Researcher: The target is a nucleoside 2-deoxyribosyltransferase-like protein from an unclassified Dolichocephalovirinae virus, possibly just one domain of it. The site is a mostly helical surface with a few loop residues, and the binder is a 63-residue minibinder with two helices.

Target sequence: MRRKTLHVTPPKRVERPEDDRRPSIFLAGTIDMGLSQDWQAIARRSLEGAASVIYNPRRPDWDSSWEQRLDNMEFREQVNWEMDMIQASDLVFIHFEGDSKSPITLGELYWMLATRPEQVVVSCAPQFWRRGNVEVMCDRIGVPLHTDLYDALDHLHSRL

Starting binder: MTKEELKEEIYEEFQAYYEMFMEFLEEAADSGDSDEVDERLDRFMDEFDEFFLEKFEELKKAN

The two are predicted to dock like this:
Amino acid sequence: MRRKTLHVTPPKRVERPEDDRRPSIFLAGTIDMGLSQDWQAIARRSLEGAASVIYNPRRPDWDSSWEQRLDNMEFREQVNWEMDMIQASDLVFIHFEGDSKSPITLGELYWMLATRPEQVVVSCAPQFWRRGNVEVMCDRIGVPLHTDLYDALDHLHSRL
Amino acid sequence: MTKEELKEEIYEEFQAYYEMFMEFLEEAADSGDSDEVDERLDRFMDEFDEFFLEKFEELKKAN
């Protein structure tokens, strides 16, 4: 029986256990529950048993509407948690749903393309607001860009 | 500059862009005009894109 995957959500800060050789994986991307499917849940189920830790930034109460905002301190804490856990992770899986703008995720993508391109898997829906920019950036660095979440997860599994 | 020094500089500059984006979100919250917010967001992201394209080229040359 495989060791269980640790599921880590904000504000918990957990590193991969030293005795677990399986990679830790950060799930970066669209977290808007009102506008997009819970793709993080799909990824979590796919990776159960294959990853040591899954860092999942998705919160049930998160709403990216410009008219509804988390307190500035809570938002800063969320972003700081994401940056810290991305740095702690062995691999970063980035997924853009077509229905959201996801500007923080775009920043995370560019950061990863610049600093850790060999540890990132990128998935972007064809309808995403800045799909063309994602294509250009991935192409410039030589990182494959997937259109379908499940194809990207298959690629991620091949890297495990 | 070494590739590792450049990556650290990029991380620090990325943190600076996050702070600028936080300020943008606070201003957007006060606006009430979604078309203006979208235009400002597009300009912010265009500048961000241009900045990172330059850094990608610097990284390629840092070997």

Modeller: Every structure and outcome here is computed, so nothing said about binding is a measurement. Each trial is compared with the parent sequence, meaning the best design so far.

Researcher: The first trial is E19D. Glu19, on the binder's first helix, forms a salt bridge with target Arg76. What happens?

Modeller: The change is predicted to be tolerated, and the parent sequence stays. Asp19 keeps the bridge, so a shorter acid apparently reaches well enough.

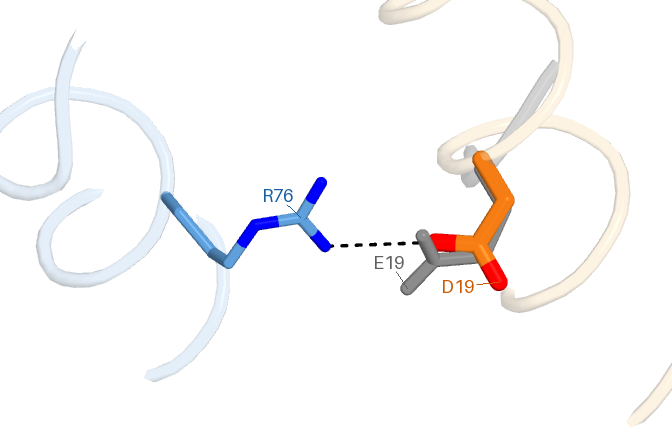
E19D beside target Arg76, with the old side chain in gray, the new one in orange and the target's residues in blue. Each close-up shows one of several predicted models, with close polar atoms joined by dashes; a bond that most other predictions lack is treated as absent in the text.

Researcher: What about A29V? Binder Ala29, on the same helix, only grazes target Trp66.

Modeller: This is predicted to be damaging and is dropped. Val29 rests against target Trp66 and Leu70, so added contact doesn't explain the loss. Valine's weaker preference for helices may contribute.

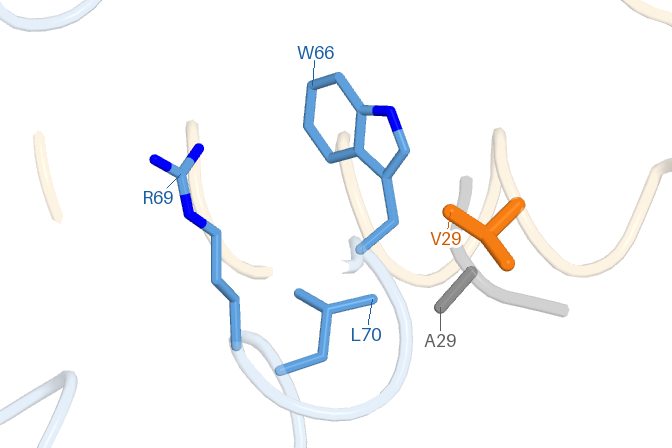
A29V with target Trp66, Arg69 and Leu70.

Researcher: In Y11T, binder Tyr11 lies against target Met83, Gln87 and Trp111, and hydrogen bonds to Gln87. How does threonine compare?

Modeller: It is predicted to be strongly advantageous, and Y11T enters the parent sequence. Thr11 touches only target Trp111 and hydrogen bonds to it. A small polar side chain may let the helix settle better than the bulky ring does.

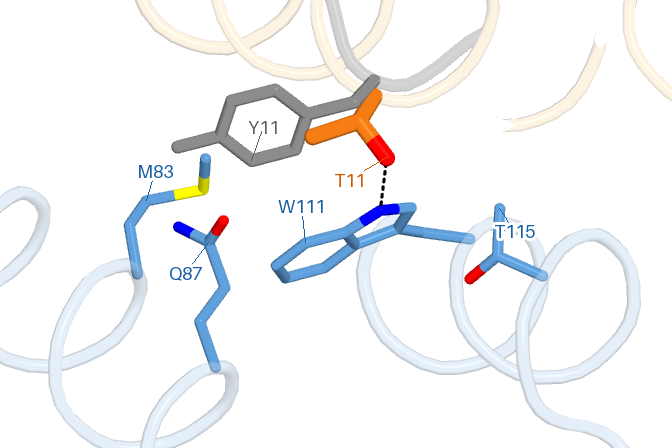
Y11T with target Met83, Gln87, Trp111 and Thr115.

Researcher: Next door is I10L. Binder Ile10 sits against target Ala114 and Thr115.

Modeller: The swap is predicted to be damaging, so isoleucine stays. Leu10 merely brushes target Trp111, Ala114 and Thr115. The two side chains are equal in size, which suggests that isoleucine's branching fits this spot better.

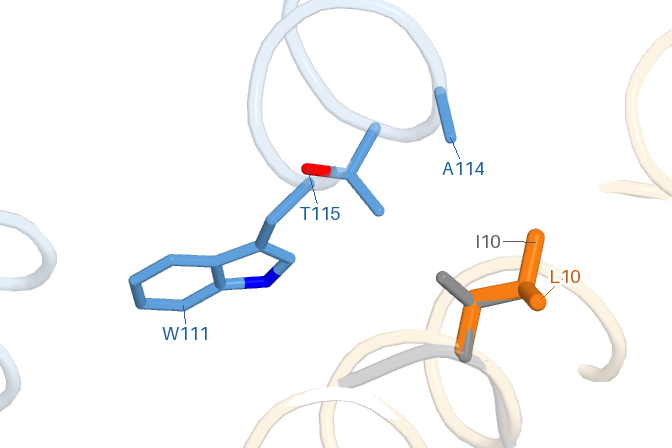
I10L with target Trp111, Ala114 and Thr115.

Researcher: On the binder's second helix, Asp42 hydrogen bonds to target Trp129 and holds Arg130 by a salt bridge and a backbone hydrogen bond. What does D42S do?

Modeller: It is predicted to be neutral and isn't kept. Ser42 hardly reaches either residue, while binder Leu41 gains contact with target Lys101, and binder Phe56 with target Arg140. The aspartate's bonds seem dispensable.

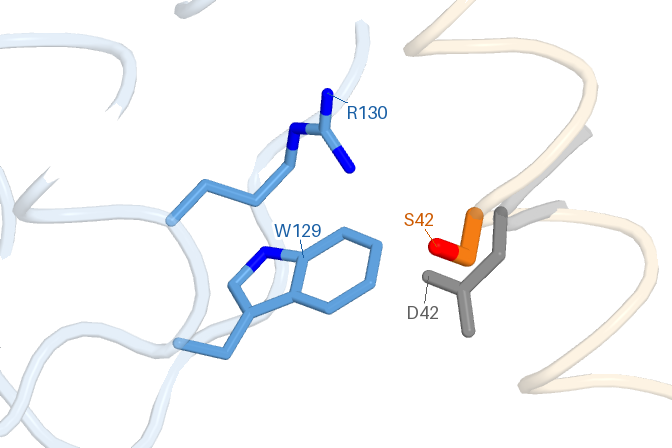
D42S with target Trp129 and Arg130.

Researcher: Take F14L/Y18W/D46E. Binder Phe14 contacts target Met83, Gly107 and Trp111, binder Tyr18 contacts target Val79, Met83 and Ile104, and binder Asp46 pairs with target Arg130.

Modeller: Together they are predicted to be severely damaging and are discarded. No reliable binding arrangement emerges, so there are no new contacts to read. Shrinking one central ring while enlarging its neighbour could spoil the fit, but no single change can be blamed.

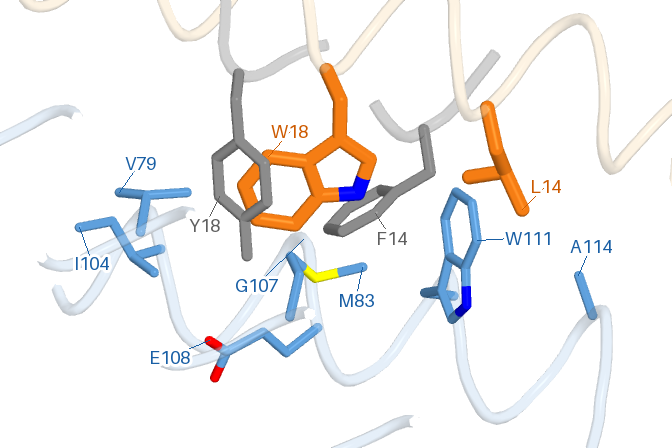
Y18W and F14L with target Val79, Met83, Ile104, Gly107, Glu108, Trp111 and Ala114.

Researcher: And L41I/D46F/E57K? Along the binder's second helix, Leu41 touches target Pro103 and Trp129, while Asp46 and Glu57 bridge to target Arg130 and Arg140, respectively.

Modeller: Predictions make this very damaging, and the parent sequence stands. Ile41 contacts target Trp66 and Pro103, Phe46 just skims Arg130, and Lys57 finds no lasting partner. Binder Asp42 also trades its hydrogen bond to target Trp129 and its Arg130 bridge for a bridge to Lys101. Losing several charge pairs at once is a plausible cause.

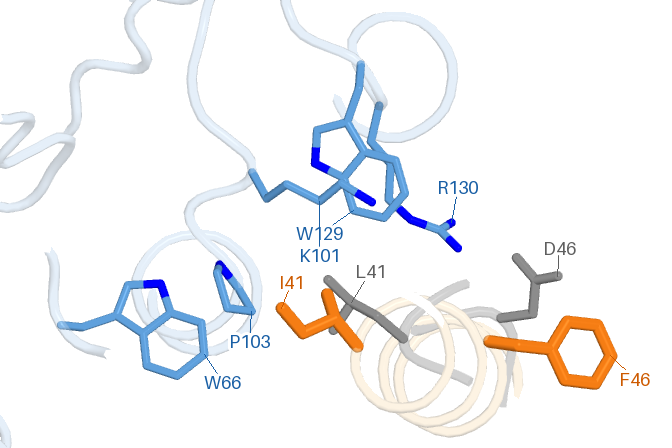
L41I and D46F with target Trp66, Lys101, Pro103, Trp129 and Arg130.

Researcher: How about Q15F/M22F/E57W? Binder Gln15 touches target Met83, binder Met22 touches target Phe75 and Arg76, and binder Glu57 pairs with target Arg140.

Modeller: All three together are predicted to be tolerated, though none is adopted. Phe15 meets target Met83 and Trp111, Phe22 meets Phe75 and Val79, and Trp57 makes no consistent contact. Either the Arg140 bridge matters little or the new packing offsets its loss.

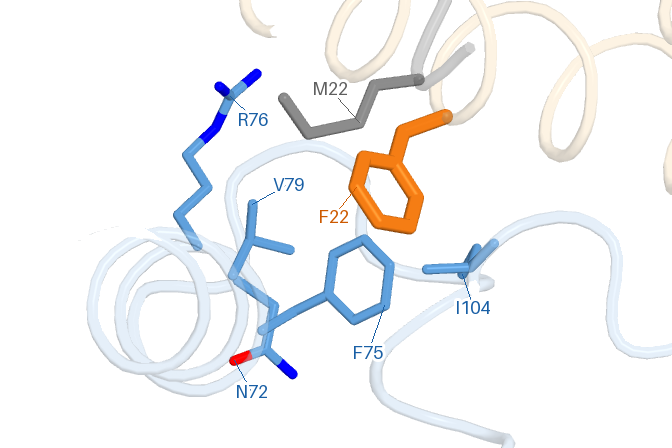
M22F with target Asn72, Phe75, Arg76, Val79 and Ile104.

Researcher: D42M returns to binder Asp42, with its bonds to target Trp129 and Arg130. What does a nonpolar side chain do there?

Modeller: It is predicted to be neutral, so aspartate remains. Met42 makes only glancing contact with both. Binder Leu41 picks up target Lys101, while binder Asp38 loses its bridge to that lysine. As with serine, the charge at this position appears optional.

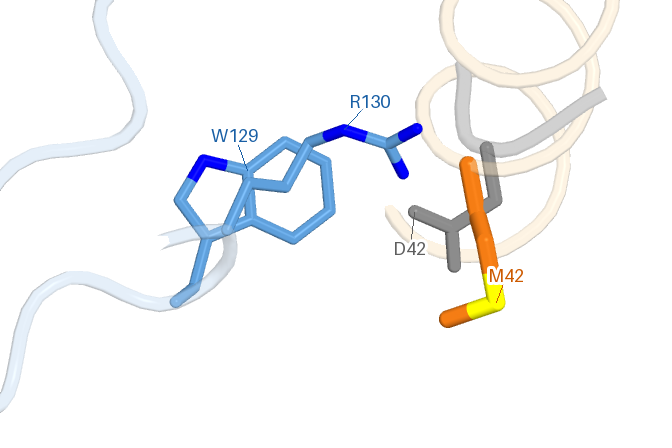
D42M with target Trp129 and Arg130.

Researcher: Y17F alters binder Tyr17, on the first helix, which has no consistent target contact in the parent sequence.

Modeller: Removing the hydroxyl is predicted to be tolerated, and the parent sequence is unchanged. Phe17 has no stable partner either, which probably explains it. Elsewhere, binder Phe56 gains target Arg140 and binder Tyr18 loses target Met83.

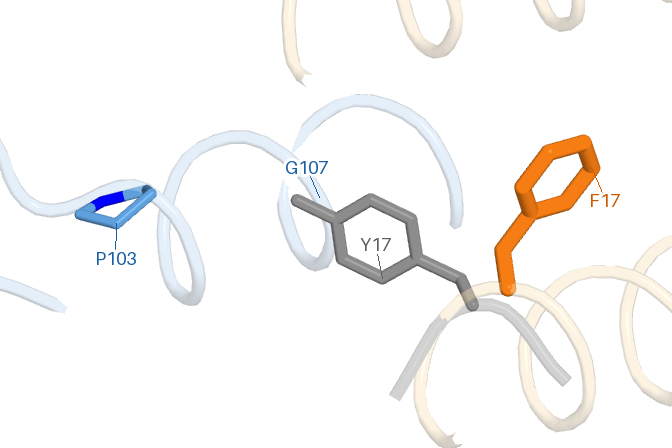
Y17F with target Pro103 and Gly107.

Researcher: What of E13L/Y17F/D49E? Binder Glu13 and Tyr17 lack regular contacts. Binder Asp49 hydrogen bonds to target Tyr110 and Asn133, touches Tyr110 and Met137, and bridges to Arg130.

Modeller: The set is predicted to be neutral and is left behind. Glu49 preserves that network, while Leu13 stays out of contact. Phe17 now lies against target Pro103, Ile104 and Gly107, but binder Tyr18 leaves target Met83 and Ile104 and hydrogen bonds to the Arg76 backbone. Gains and losses may cancel.

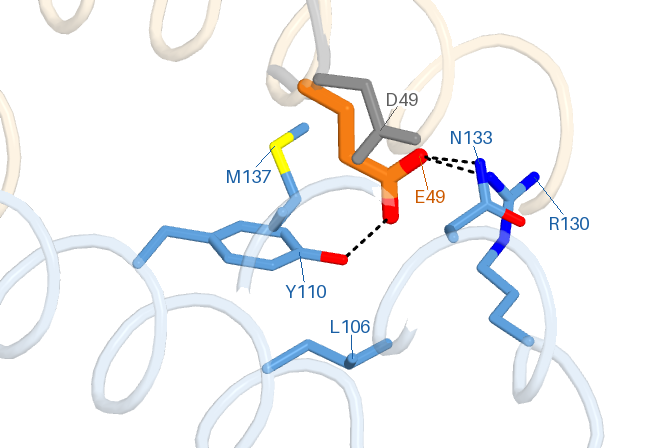
D49E with target Leu106, Tyr110, Arg130, Asn133 and Met137.

Researcher: Then comes K7L/L25I/D38N. Binder Lys7 rests on target Thr115, binder Leu25 on target Trp66 and Phe75, and binder Asp38 pairs with target Lys101.

Modeller: This combination is predicted to be damaging, and it is dropped. Leu7 still touches target Thr115, but Ile25 loses its aromatic partners and Asn38 scarcely reaches Lys101. The lost packing or the lost charge could be responsible, and this trial can't separate them.

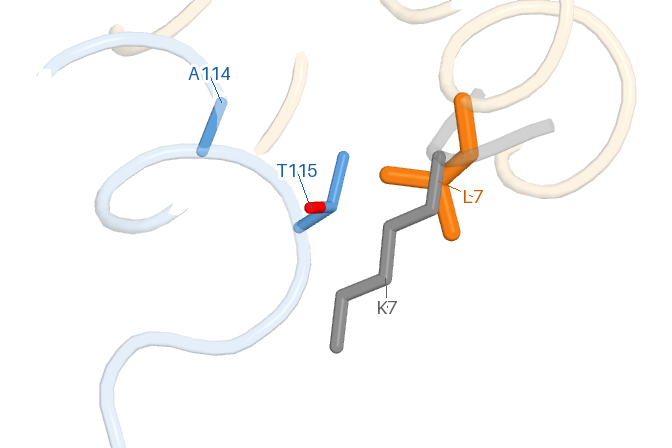
K7L with target Ala114 and Thr115.

Researcher: D42E lengthens binder Asp42, the partner of target Trp129 and Arg130. Does that matter?

Modeller: Glutamate is predicted to be tolerated, without displacing the parent sequence. Glu42 keeps the Trp129 hydrogen bond and the Arg130 bridge, and leans on the tryptophan. With serine and methionine faring similarly, the position looks permissive.

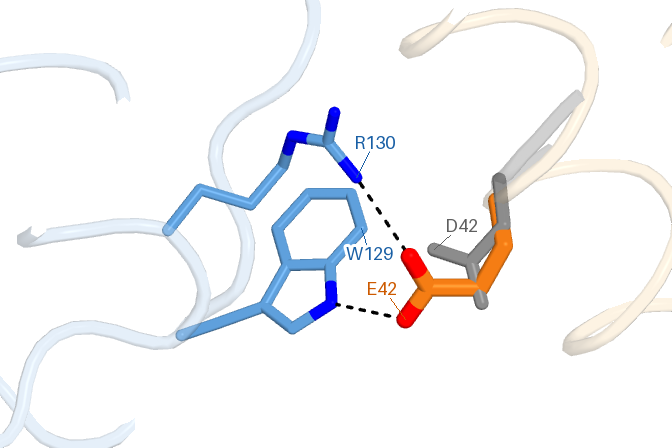
D42E with target Trp129 and Arg130.

Researcher: Consider Y17R/D49Y/E57D. Binder Tyr17 has no regular partner, binder Asp49 bonds to target Tyr110, Asn133 and Arg130 and touches Met137, and binder Glu57 pairs with target Arg140.

Modeller: Overall this is predicted to be neutral, and nothing carries forward. Arg17 remains unengaged and Asp57 keeps the bridge. Tyr49 exchanges the polar bonds for packing against target Tyr110, Asn133, Val136 and Met137. That may compensate, even though binder Ile10, Asp42 and Met45 each lose an interaction.

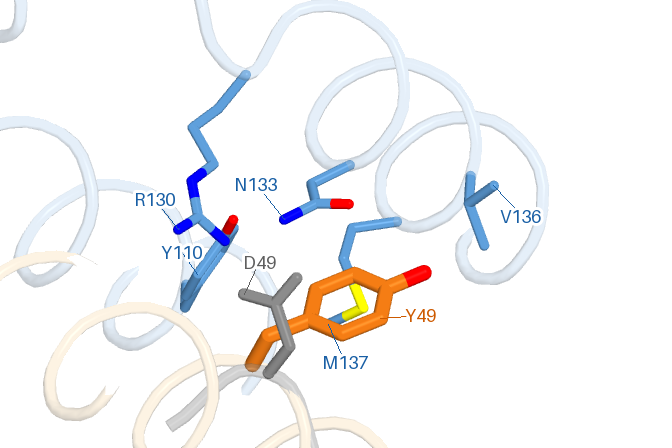
D49Y with target Tyr110, Arg130, Asn133, Val136 and Met137.

Researcher: What about E26A? Binder Glu26, late in the first helix, hydrogen bonds to target Asn72 and bridges to Arg76.

Modeller: Alanine is predicted to be tolerated but isn't adopted. Ala26 only grazes target Asn72. Polar bonds at the rim compete with water, so these probably contribute little.

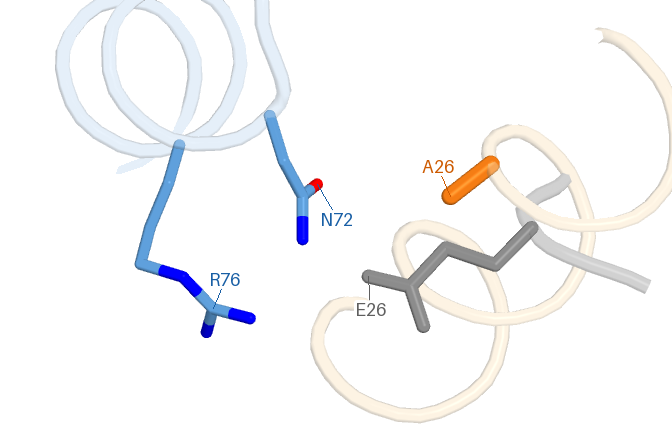
E26A with target Asn72 and Arg76.

Researcher: Y18I replaces binder Tyr18, which lies against target Val79, Met83 and Ile104. How does it fare?

Modeller: The change is predicted to be advantageous, and it joins Y11T in the parent sequence. Ile18 contacts just target Val79, so extra contact isn't the explanation. A compact nonpolar side chain may sit more comfortably on this hydrophobic patch.

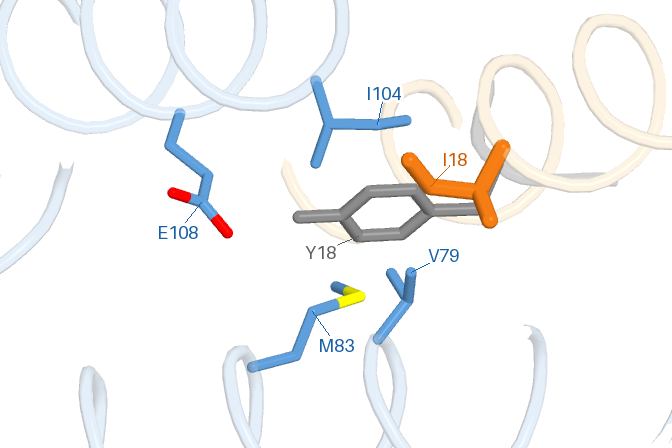
Y18I with target Val79, Met83, Ile104 and Glu108.

Researcher: In F21M/L25F/F48Y, binder Phe21 touches target Pro103 and Ile104, binder Leu25 touches target Phe75, and binder Phe48 touches target Gly107 and Tyr110.

Modeller: This trio is predicted to be advantageous, and all three enter the parent sequence. Met21 and Phe25 keep the same partners, while Tyr48 retains only target Tyr110. Binder Tyr17 now reaches target Pro103 and Gly107, and binder Asp42 leans on target Trp129, although binder Asp38, Asp42 and Met45 each give up an interaction. Better overall packing is plausible, but the credit belongs to the set.

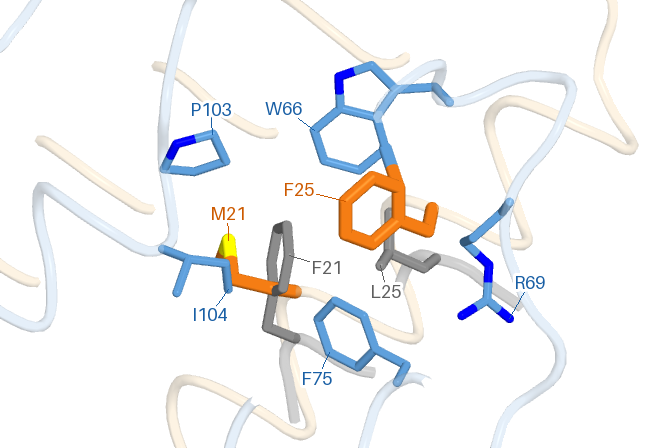
F21M and L25F with target Trp66, Arg69, Phe75, Pro103 and Ile104.

Researcher: And F25W/E26D/E57D? Binder Phe25 rests on target Phe75, binder Glu26 now lacks a regular partner, and binder Glu57 only brushes target Arg140.

Modeller: These are predicted to be neutral, leaving the parent sequence as it is. Trp25 shifts to target Arg69, Asp26 grazes Asn72, and Asp57 forms a bridge with Arg140. Such exchanges at the edges may roughly balance.

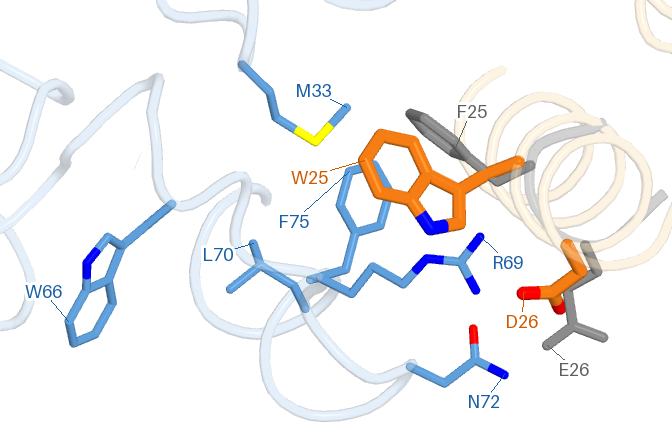
F25W and E26D with target Met33, Trp66, Arg69, Leu70, Asn72 and Phe75.

Researcher: What does K7R/M21F/F56L do? Binder Lys7 touches target Thr115 and hydrogen bonds to its backbone, and binder Met21 contacts target Pro103 and Ile104. Binder Phe56 spans target Leu113, Ala114, Met137, Arg140 and Ile141.

Modeller: The result is predicted to be severely damaging, and the changes are discarded. Leu56 retains only target Ile141, and Arg7 moves its hydrogen bond to the Ala114 backbone. Phe21 adds target Phe75, while binder Phe25 trades Phe75 for target Leu70 and binder Tyr17 loses target Pro103. Leaving the Phe56 patch underfilled is a likely cause, though it isn't isolated.

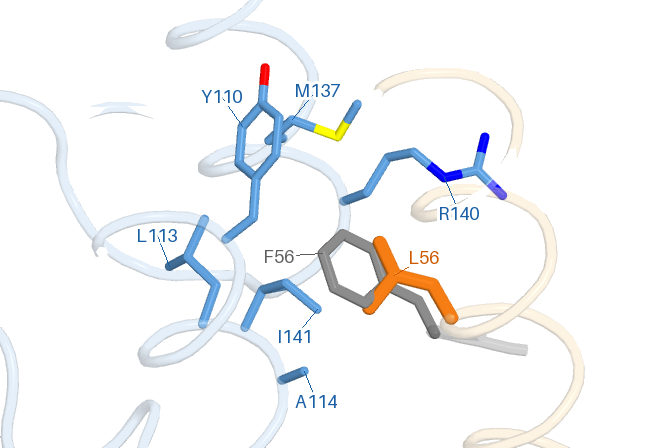
F56L with target Tyr110, Leu113, Ala114, Met137, Arg140 and Ile141.

Researcher: Which design is best overall?

Modeller: The one carrying Y11T/Y18I/F21M/L25F/F48Y. It is predicted to be strongly advantageous over the start, with a confidently modelled interface.

Final binder: MTKEELKEEITEEFQAYIEMMMEFFEEAADSGDSDEVDERLDRFMDEYDEFFLEKFEELKKAN

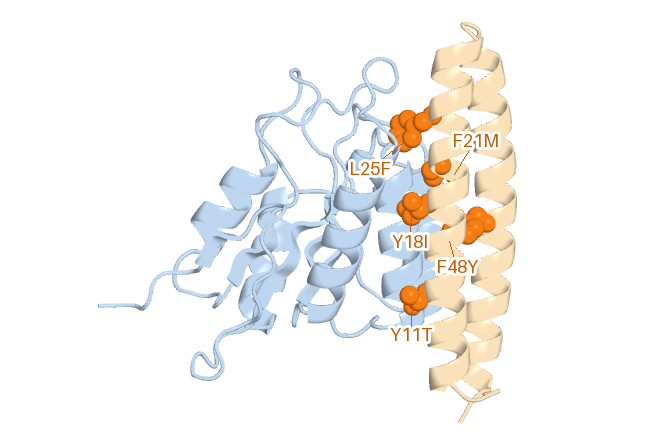
The final complex, with the target in pale blue, the binder in pale orange and the side chains that differ from the start as orange spheres.

Researcher: So what does this target want from a binder?

Modeller: The predictions favor a closely fitted, largely nonpolar face. On the binder's first helix, that means isoleucine at 10 against target Ala114, small polar threonine at 11 against target Trp111, and compact isoleucine at 18 against target Val79 and Ile104. Binder Phe14 covers target Met83, Gly107 and Trp111, and binder Met21, Phe25 and Tyr48 are favored as a group.

On the binder's second helix, Met45, Phe52 and Phe56 supply the packing along target Leu106, Tyr110, Ala114 and Ile141, and Asp46 and Asp49 pair with target Arg130. Binder positions 26 and 42 accept uncharged replacements, and 49 and 57 accept aromatics in the combinations tried.

The predictions disfavor leucine at binder position 10, valine at 29, and the original tyrosines at 11 and 18. On the weaker evidence of combined changes, they also argue against shrinking binder Phe14 or Phe56, replacing Asp46, or stripping several salt bridges at once.